# Single edits to a nanobody against the thioesterase THEM4

The nanobody covers a patch of bacterial acyl-coenzyme A thioesterase THEM4 made of a charged loop, nearby strands and the end of a helix. All structures and outcomes here are model predictions, not experimental results.

Target sequence: MKNRQMIPGPDFDEASPGWELTWPFPDTARPGSFVSGDPEGQRIRIKYYRRKEDGALVGKAWFGPDAEGPPGHAHGGSMSAVLDEAMGGSAWLAGYAVVAVRLIIDLRRMLPLGTAVFFEGSVEKVDGRKIHTRGKLTNAAGEVYAESQGLFIVLSQERFRGQSV

Starting nanobody: QVQLQESGGGLVQPGGSLRLSCAASGFTFSKAKGRWYRQAPGEEREFVAFIGFIGSNTNYADSVKGRFTISRDNGKNTLYLQMNSLKPEDTAVYFCVAVLTSDDKSWGQGTQVTVSS

A model of the two together, with the target as the first chain:
């Protein structure tokens, strides 16, 4: 029986130049959230920053052994979940209270388990209540593991009445 | 055909204020993100301020935070930079930038700001 415990490298907690540590979601964010709710666990670890120069949501995500899909590699769904967070979080950072309506994910490279990668999400276009976003996962050399487009919808006050802060 | 025209630069004493304006034409400014950059002689161009599609979505370089305020008036197709408590280190040519898409950015010609006694 193999020990499947892994940890990120020491630079996982370091911000890149021009990044400001942030929490993009409403203050009601909870322990146990699918992507960010187990920050010392073996599935996904993630840290969020705002890139000052363009307002993008950026950061590092780490996929551990419990995020396995193909042998030794991150499940495409786990990569997609990080991209959903990056894109949706970028809309929340930009001042839009949103939910996802459509995600388009292009999986480009298999991502080895235990690897920390860079994510980014940004708002590209606003059309009434429709918020169009883009995302990508890359390594430090800029090679793309996945890229995405997301359509999000601004929620009405009535839909959030029971979630007021 | 996309054009950005900065104005409002000039000579000011330390501690003074200036308001830069950037008038946009040839496109709908409300569909763009806004930025200000500056460049001092012999230096690389430096990020100053960002504004998103919503006027409250702003970011600043640490060197200007608390002193400068970026804003926009989409009805006038204009981006602004209010600069208070100016220091000699703020002396530079200031450029506005409109970002329509990740591949479609427009730069103004720049306006000189000089902070000197």
């Amino acid at each position: 029986m193999k020990n499947r415990q892994m940890i990120p490298g020491p630079d996982f907690d370091e911000a890149s130049p021009g990044w400001e540590l942030t929490w993009p979601f409403p203050d009601t964010a909870r322990p146990g959230s699918f992507v960010s709710g187990d920050p010392e666990g073996q599935r996904i670890r993630i840290k969020y920053y705002r890139r000052k120069e363009d307002g993008a949501l950026v950061g590092k995500a780490w996929f551990g052994p419990d995020a396995e899909g193909p042998p030794g590699h991150a499940h495409g769904g786990s990569m997609s979940a990080v991209l959903d967070e990056a894109m949706g979080g970028s809309a929340w950072l930009a001042g839009y209270a949103v939910v996802a309506v459509r995600l388009i994910i292009d999986l480009r490279r298999m991502l080895p388990l235990g690897t920390a990668v860079f994510f980014e999400g940004s708002v590209e276009k606003v059309d009434g209540r429709k918020i169009h976003t883009r995302g990508k996962l890359t390594n430090a050399a800029g090679e793309v593991y996945a890229e995405s487009q997301g359509l999000f919808i601004v929620l009405s006050q009535e839909r959030f009445r029971g979630q007021s802060v | 055909q996309v054009q950005l025209q900065e104005s409002g630069g000039g000579l000011v004493q330390p501690g003074g204020s200036l308001r830069l304006s950037c008038a946009a034409s040839g496109f709908t400014f409300s569909k763009a993100k806004g930025r200000w950059y500056r460049q001092a002689p012999g230096e690389e161009r430096e990020f100053v301020a960002f504004i998103g599609f919503i006027g409250s979505n702003t970011n600043y370089a640490d060197s200007v935070k608390g002193r400068f305020t970026i804003s926009r008036d989409n009805g006038k197709n204009t981006l602004y930079l209010q600069m208070n408590s100016l220091k000699p280190e703020d002396t530079a040519v200031y450029f506005c930038v409109a970002v329509l898409t990740s591949d479609d950015k427009s730069w103004g010609q720049g306006t000189q700001v000089t902070v000197s006694s």

Numbering is sequential along each chain and follows no antibody scheme. The binder's framework, CDR1 and CDR2 surround the target's K52–G55 stretch, and CDR2 also reaches the target's A94–Y96, V123 and V126. Each design is made from, and compared with, the best so far, called the working design.

## Design 1: S to I at position 102

S to I at position 102, in CDR3, yields a binder predicted to grip less firmly than the starting design. The serine only grazes the target's E124, and the variant cannot be placed reliably. A branched hydrocarbon may suit this acidic neighbour poorly.

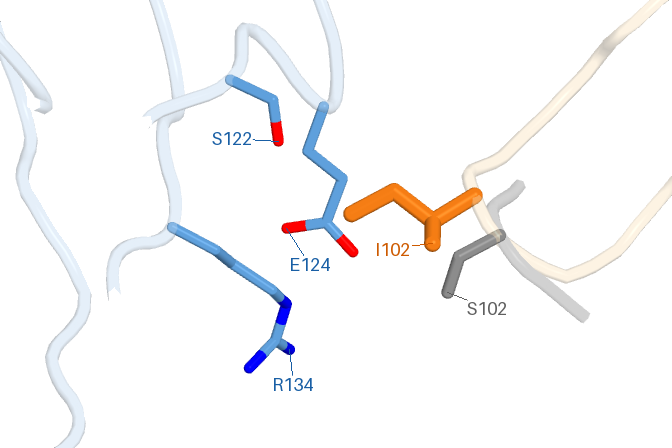
S to I at position 102 near target S122, E124 and R134, with the old side chain gray, the new one orange and target residues blue. Each close-up shows one of several predicted models, with close polar atoms joined by dashes; some don't hold up in repeat predictions, and the text doesn't count them.

## Design 2: T to K at position 101

T to K at position 101, also in CDR3, is predicted to destabilize binding. The threonine lies just within reach of the target's E124. Lysine could in principle pair with that acid, but no dependable complex emerges, and the contacts do not explain why.

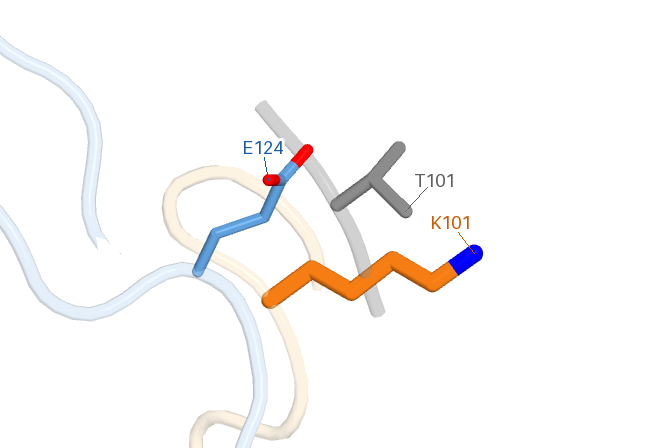
T to K at position 101 near target E124.

## Design 3: I to T at position 54

With I to T at position 54, in CDR2, the binder is predicted to underperform the working design. Isoleucine rests against the target's G95 and Y96, whereas the variant's placement is uncertain. Threonine may be too short to cover that surface.

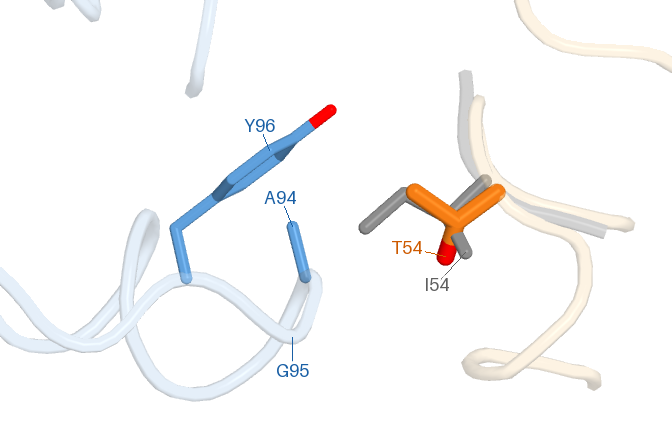
I to T at position 54 near target A94, G95 and Y96.

## Design 4: F to Y at position 53

F to Y at position 53, in CDR2, leaves a weaker predicted binder. The phenylalanine lies against the target's V123 and V126, and the variant has no clear binding position. A hydroxyl may be hard to accommodate beside these nonpolar residues.

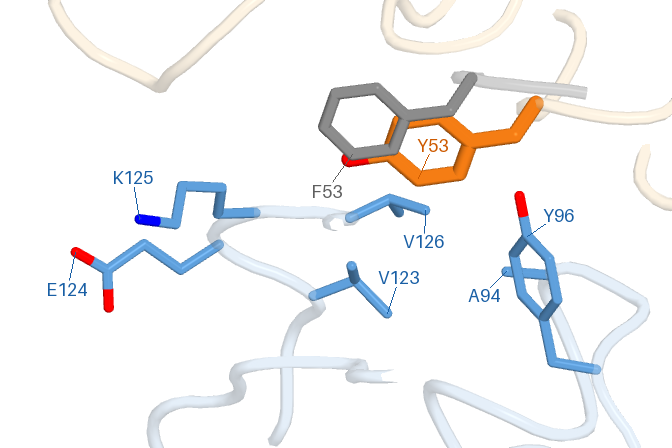
F to Y at position 53 near target V123 and V126.

## Design 5: N to W at position 59

N to W at position 59, in CDR2, brings a possible loss of affinity in the prediction. Asparagine hydrogen-bonds to the target's R50 and lies against R50 and K52. The variant is not placed confidently, perhaps because the indole is too bulky here.

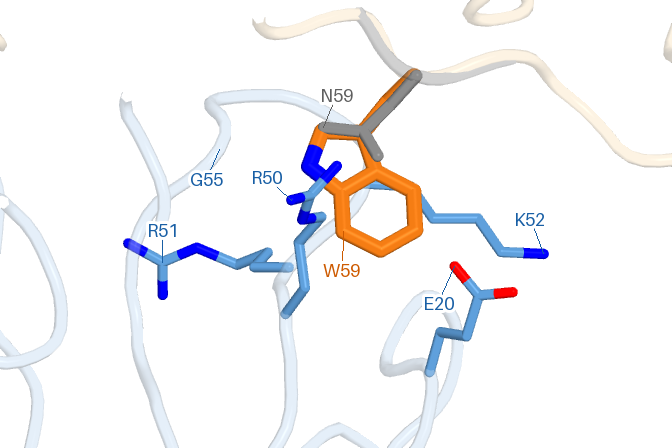
N to W at position 59, laid onto the earlier design's pose, near target R50 and K52.

## Design 6: F to H at position 50

F to H at position 50, in CDR2, gives a looser predicted grip. The phenyl ring covers the target's E53, D54 and G55, while the variant finds no reliable orientation. Histidine's smaller, polar ring may cover this turn less well.

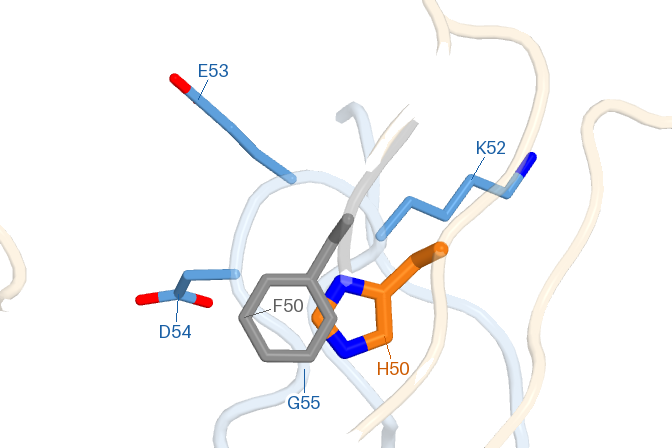
F to H at position 50 near target E53, D54 and G55.

## Design 7: F to W at position 53

F to W at position 53 is computed to destabilize binding. No trustworthy arrangement replaces phenylalanine's contact with the target's V123 and V126, suggesting that a larger ring does not fit. The starting design remains the working design.

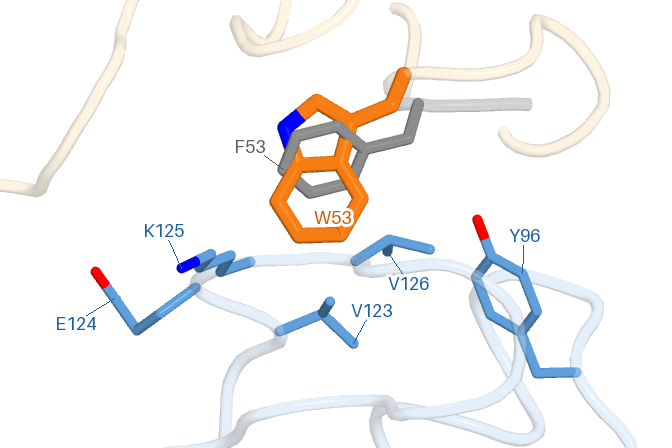
F to W at position 53, laid onto the earlier design's pose, near target V123 and V126.

## Design 8: I to K at position 54

With I to K at position 54, the binder is predicted to outperform the working design by a wide margin. Lysine keeps the contact with the target's Y96 and adds a hydrogen bond to the backbone of G95. Its length probably lets it lie along the tyrosine while its amine reaches a carbonyl just past the helix end. Elsewhere, binder S102 gains a hydrogen bond to target R134. This becomes the working design.

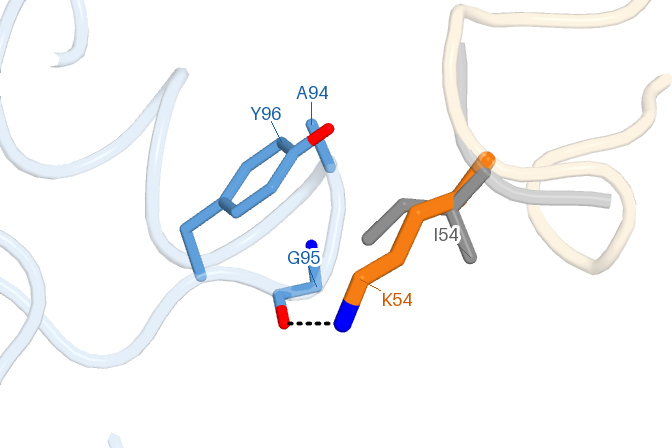
I to K at position 54 near target A94, G95 and Y96.

## Design 9: S to I at position 102

S to I at position 102, now alongside binder K54, leaves a far weaker predicted binder. In the working design, the serine hydrogen-bonds to the target's R134 and, through its backbone, to E124. The variant cannot be positioned reliably, plausibly because isoleucine brings bulk and no hydroxyl to a polar site.

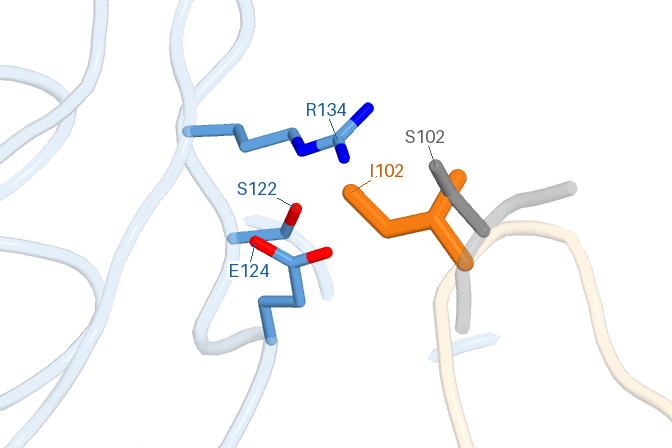
S to I at position 102 near target S122, E124 and R134.

## Design 10: N to S at position 59

N to S at position 59 brings a possible gain of affinity in the prediction. In the working design, asparagine only rests against the target's K52. Serine keeps that contact and hydrogen-bonds to target R50 and the K52 backbone.

The smaller side chain may let CDR2 settle closer: binder N57 gains contact with target A94, and the binder's T58 backbone bonds to target R50. Although binder S102 loses its bond to target R134, this becomes the working design.

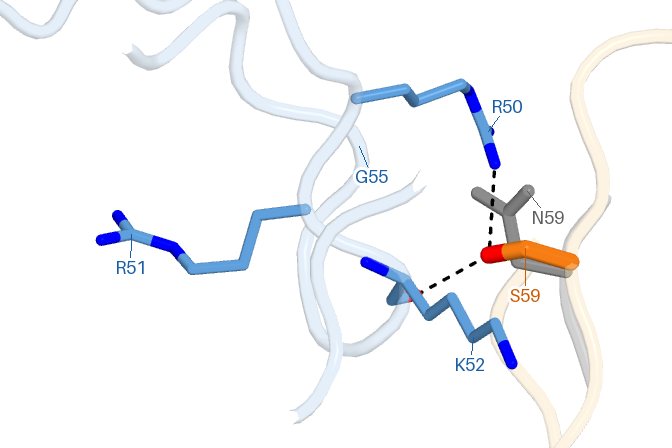
N to S at position 59 near target R50 and K52.

## Design 11: F to K at position 50

F to K at position 50 yields a binder predicted to grip far less firmly. Phenylalanine covers the target's E53–G55, and despite the acids there, the lysine variant has no dependable placement. As with histidine, a broad nonpolar face seems to be what is missed.

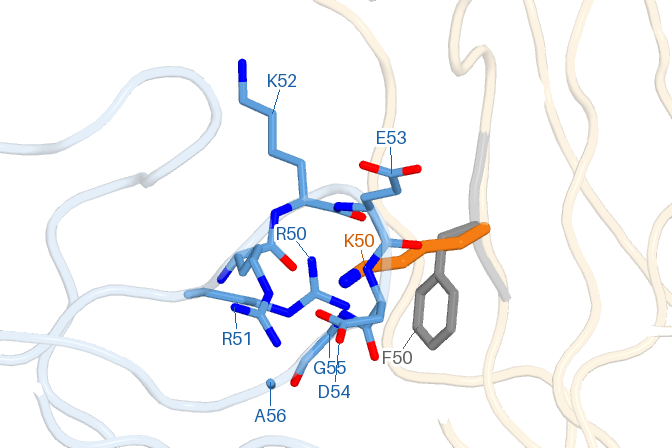
F to K at position 50, laid onto the earlier design's pose, near target E53, D54 and G55.

## Design 12: T to S at position 58

T to S at position 58, in CDR2, is predicted to be strongly destabilizing. The backbone hydrogen bond to the target's R50 survives, but binder S59 loses its bond to R50 and binder F53 loses contact with target E124. Threonine's methyl group may help hold CDR2 in shape.

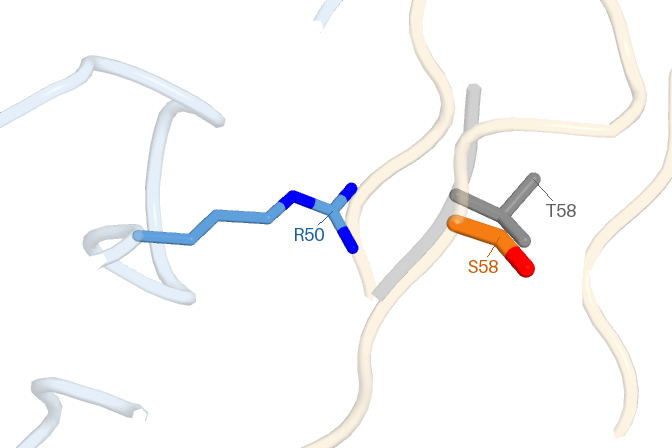
T to S at position 58 near target R50.

## Design 13: F to R at position 53

With F to R at position 53, the binder falls far below the working design in the prediction. Phenylalanine touches the target's V123, E124 and V126, while the variant's position is unresolved. A flexible, charged chain probably suits the valines poorly, even with an acid nearby.

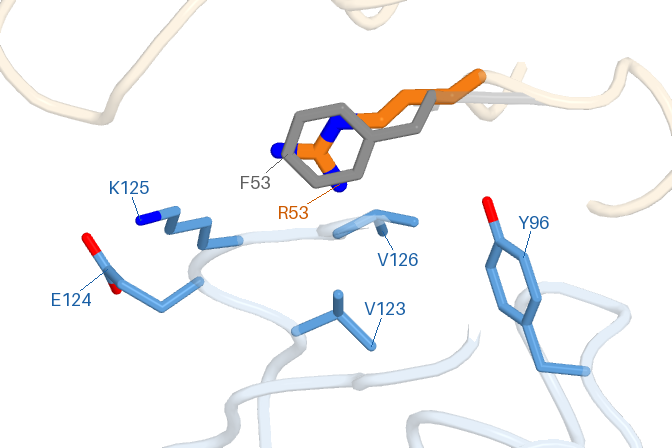
F to R at position 53 near target V123, E124 and V126.

## Design 14: K to R at position 33

K to R at position 33, in CDR1, leaves a much weaker predicted binder. Both residues hydrogen-bond to the backbone of the target's V123. However, binder F53 trades contact with target E124 for A94, binder N57 leaves A94 to bond with the target's L93 backbone, and binder R35 meets target D54. The larger guanidinium group may push CDR2 into a poorer fit.

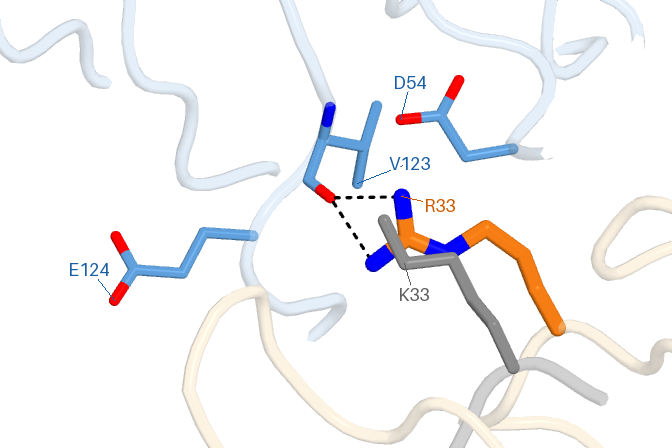
K to R at position 33 near target D54, V123 and E124.

## Design 15: S to G at position 102

S to G at position 102 points to a large predicted loss of affinity. Serine now hydrogen-bonds to the target's E124 through both side chain and backbone, whereas glycine scarcely reaches it. Binder R35 gains contact with target D54, but binder F53 parts from target E124 and binder S59 loses its bond to target R50. The hydroxyl appears to help anchor CDR3.

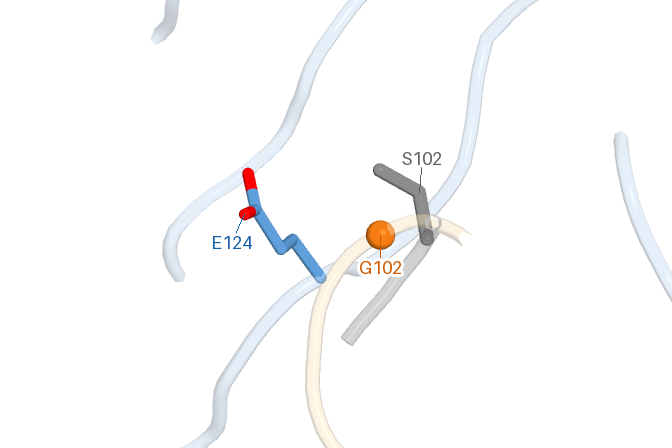
S to G at position 102 near target E124.

## Design 16: F to Y at position 53

F to Y at position 53, now alongside binder K54 and S59, gives a far looser predicted grip. Tyrosine keeps the target's V123 and V126 but exchanges E124 for A94. Binder N57 loses target A94 and binder S59 loses its bond to target R50, while binder R35 meets target D54. The added hydroxyl may displace CDR2.

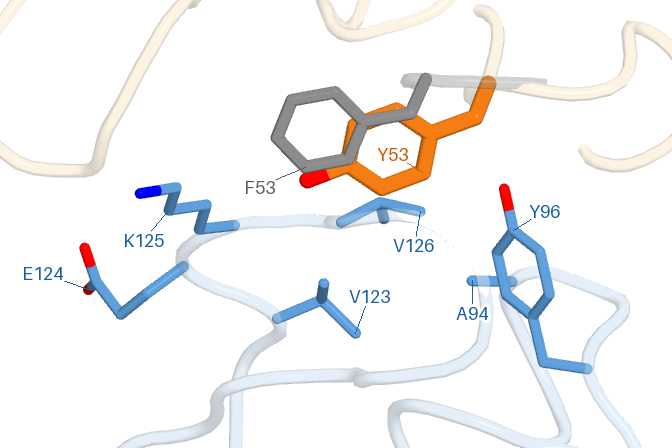
F to Y at position 53 near target A94, V123, E124 and V126.

## The resulting nanobody

Design 10 is the best overall, carrying I to K at position 54 and N to S at position 59. It is predicted to bind far better than the starting design, with moderate confidence in the modelled interface.

Final nanobody: QVQLQESGGGLVQPGGSLRLSCAASGFTFSKAKGRWYRQAPGEEREFVAFIGFKGSNTSYADSVKGRFTISRDNGKNTLYLQMNSLKPEDTAVYFCVAVLTSDDKSWGQGTQVTVSS

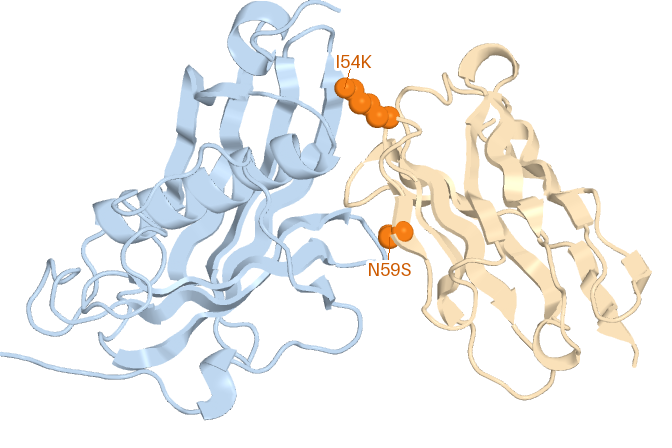
The whole final complex, with the target pale blue, the binder pale orange and the side chains that differ from the start as orange spheres.

## What this target wants from a binder

The predictions favor a closely fitted CDR2. They prefer lysine at binder position 54, reaching the target's G95 backbone and Y96, and a small hydrogen-bonding serine at 59, beside the target's R50 and K52. Phenylalanine is favored both at binder position 50, over the target's E53–G55, and at 53, against the target's V123 and V126.

The binder's K33, T58 and S102, which bond to the target's V123, R50 and E124 respectively, fare better than even similar replacements. Binder R35, Y37 and F47 hold the target's K52–E53, and binder D62 and K65 form salt bridges with target K52 and E20, although edits there are untested.

The predictions argue against larger or more polar residues at binder position 53, polar replacements at 50, threonine at 54, bulk at 59 and loss of the hydroxyl at 102. A nearby target acid is not sufficient reason to add a positive charge, as binder positions 50, 53 and 101 illustrate.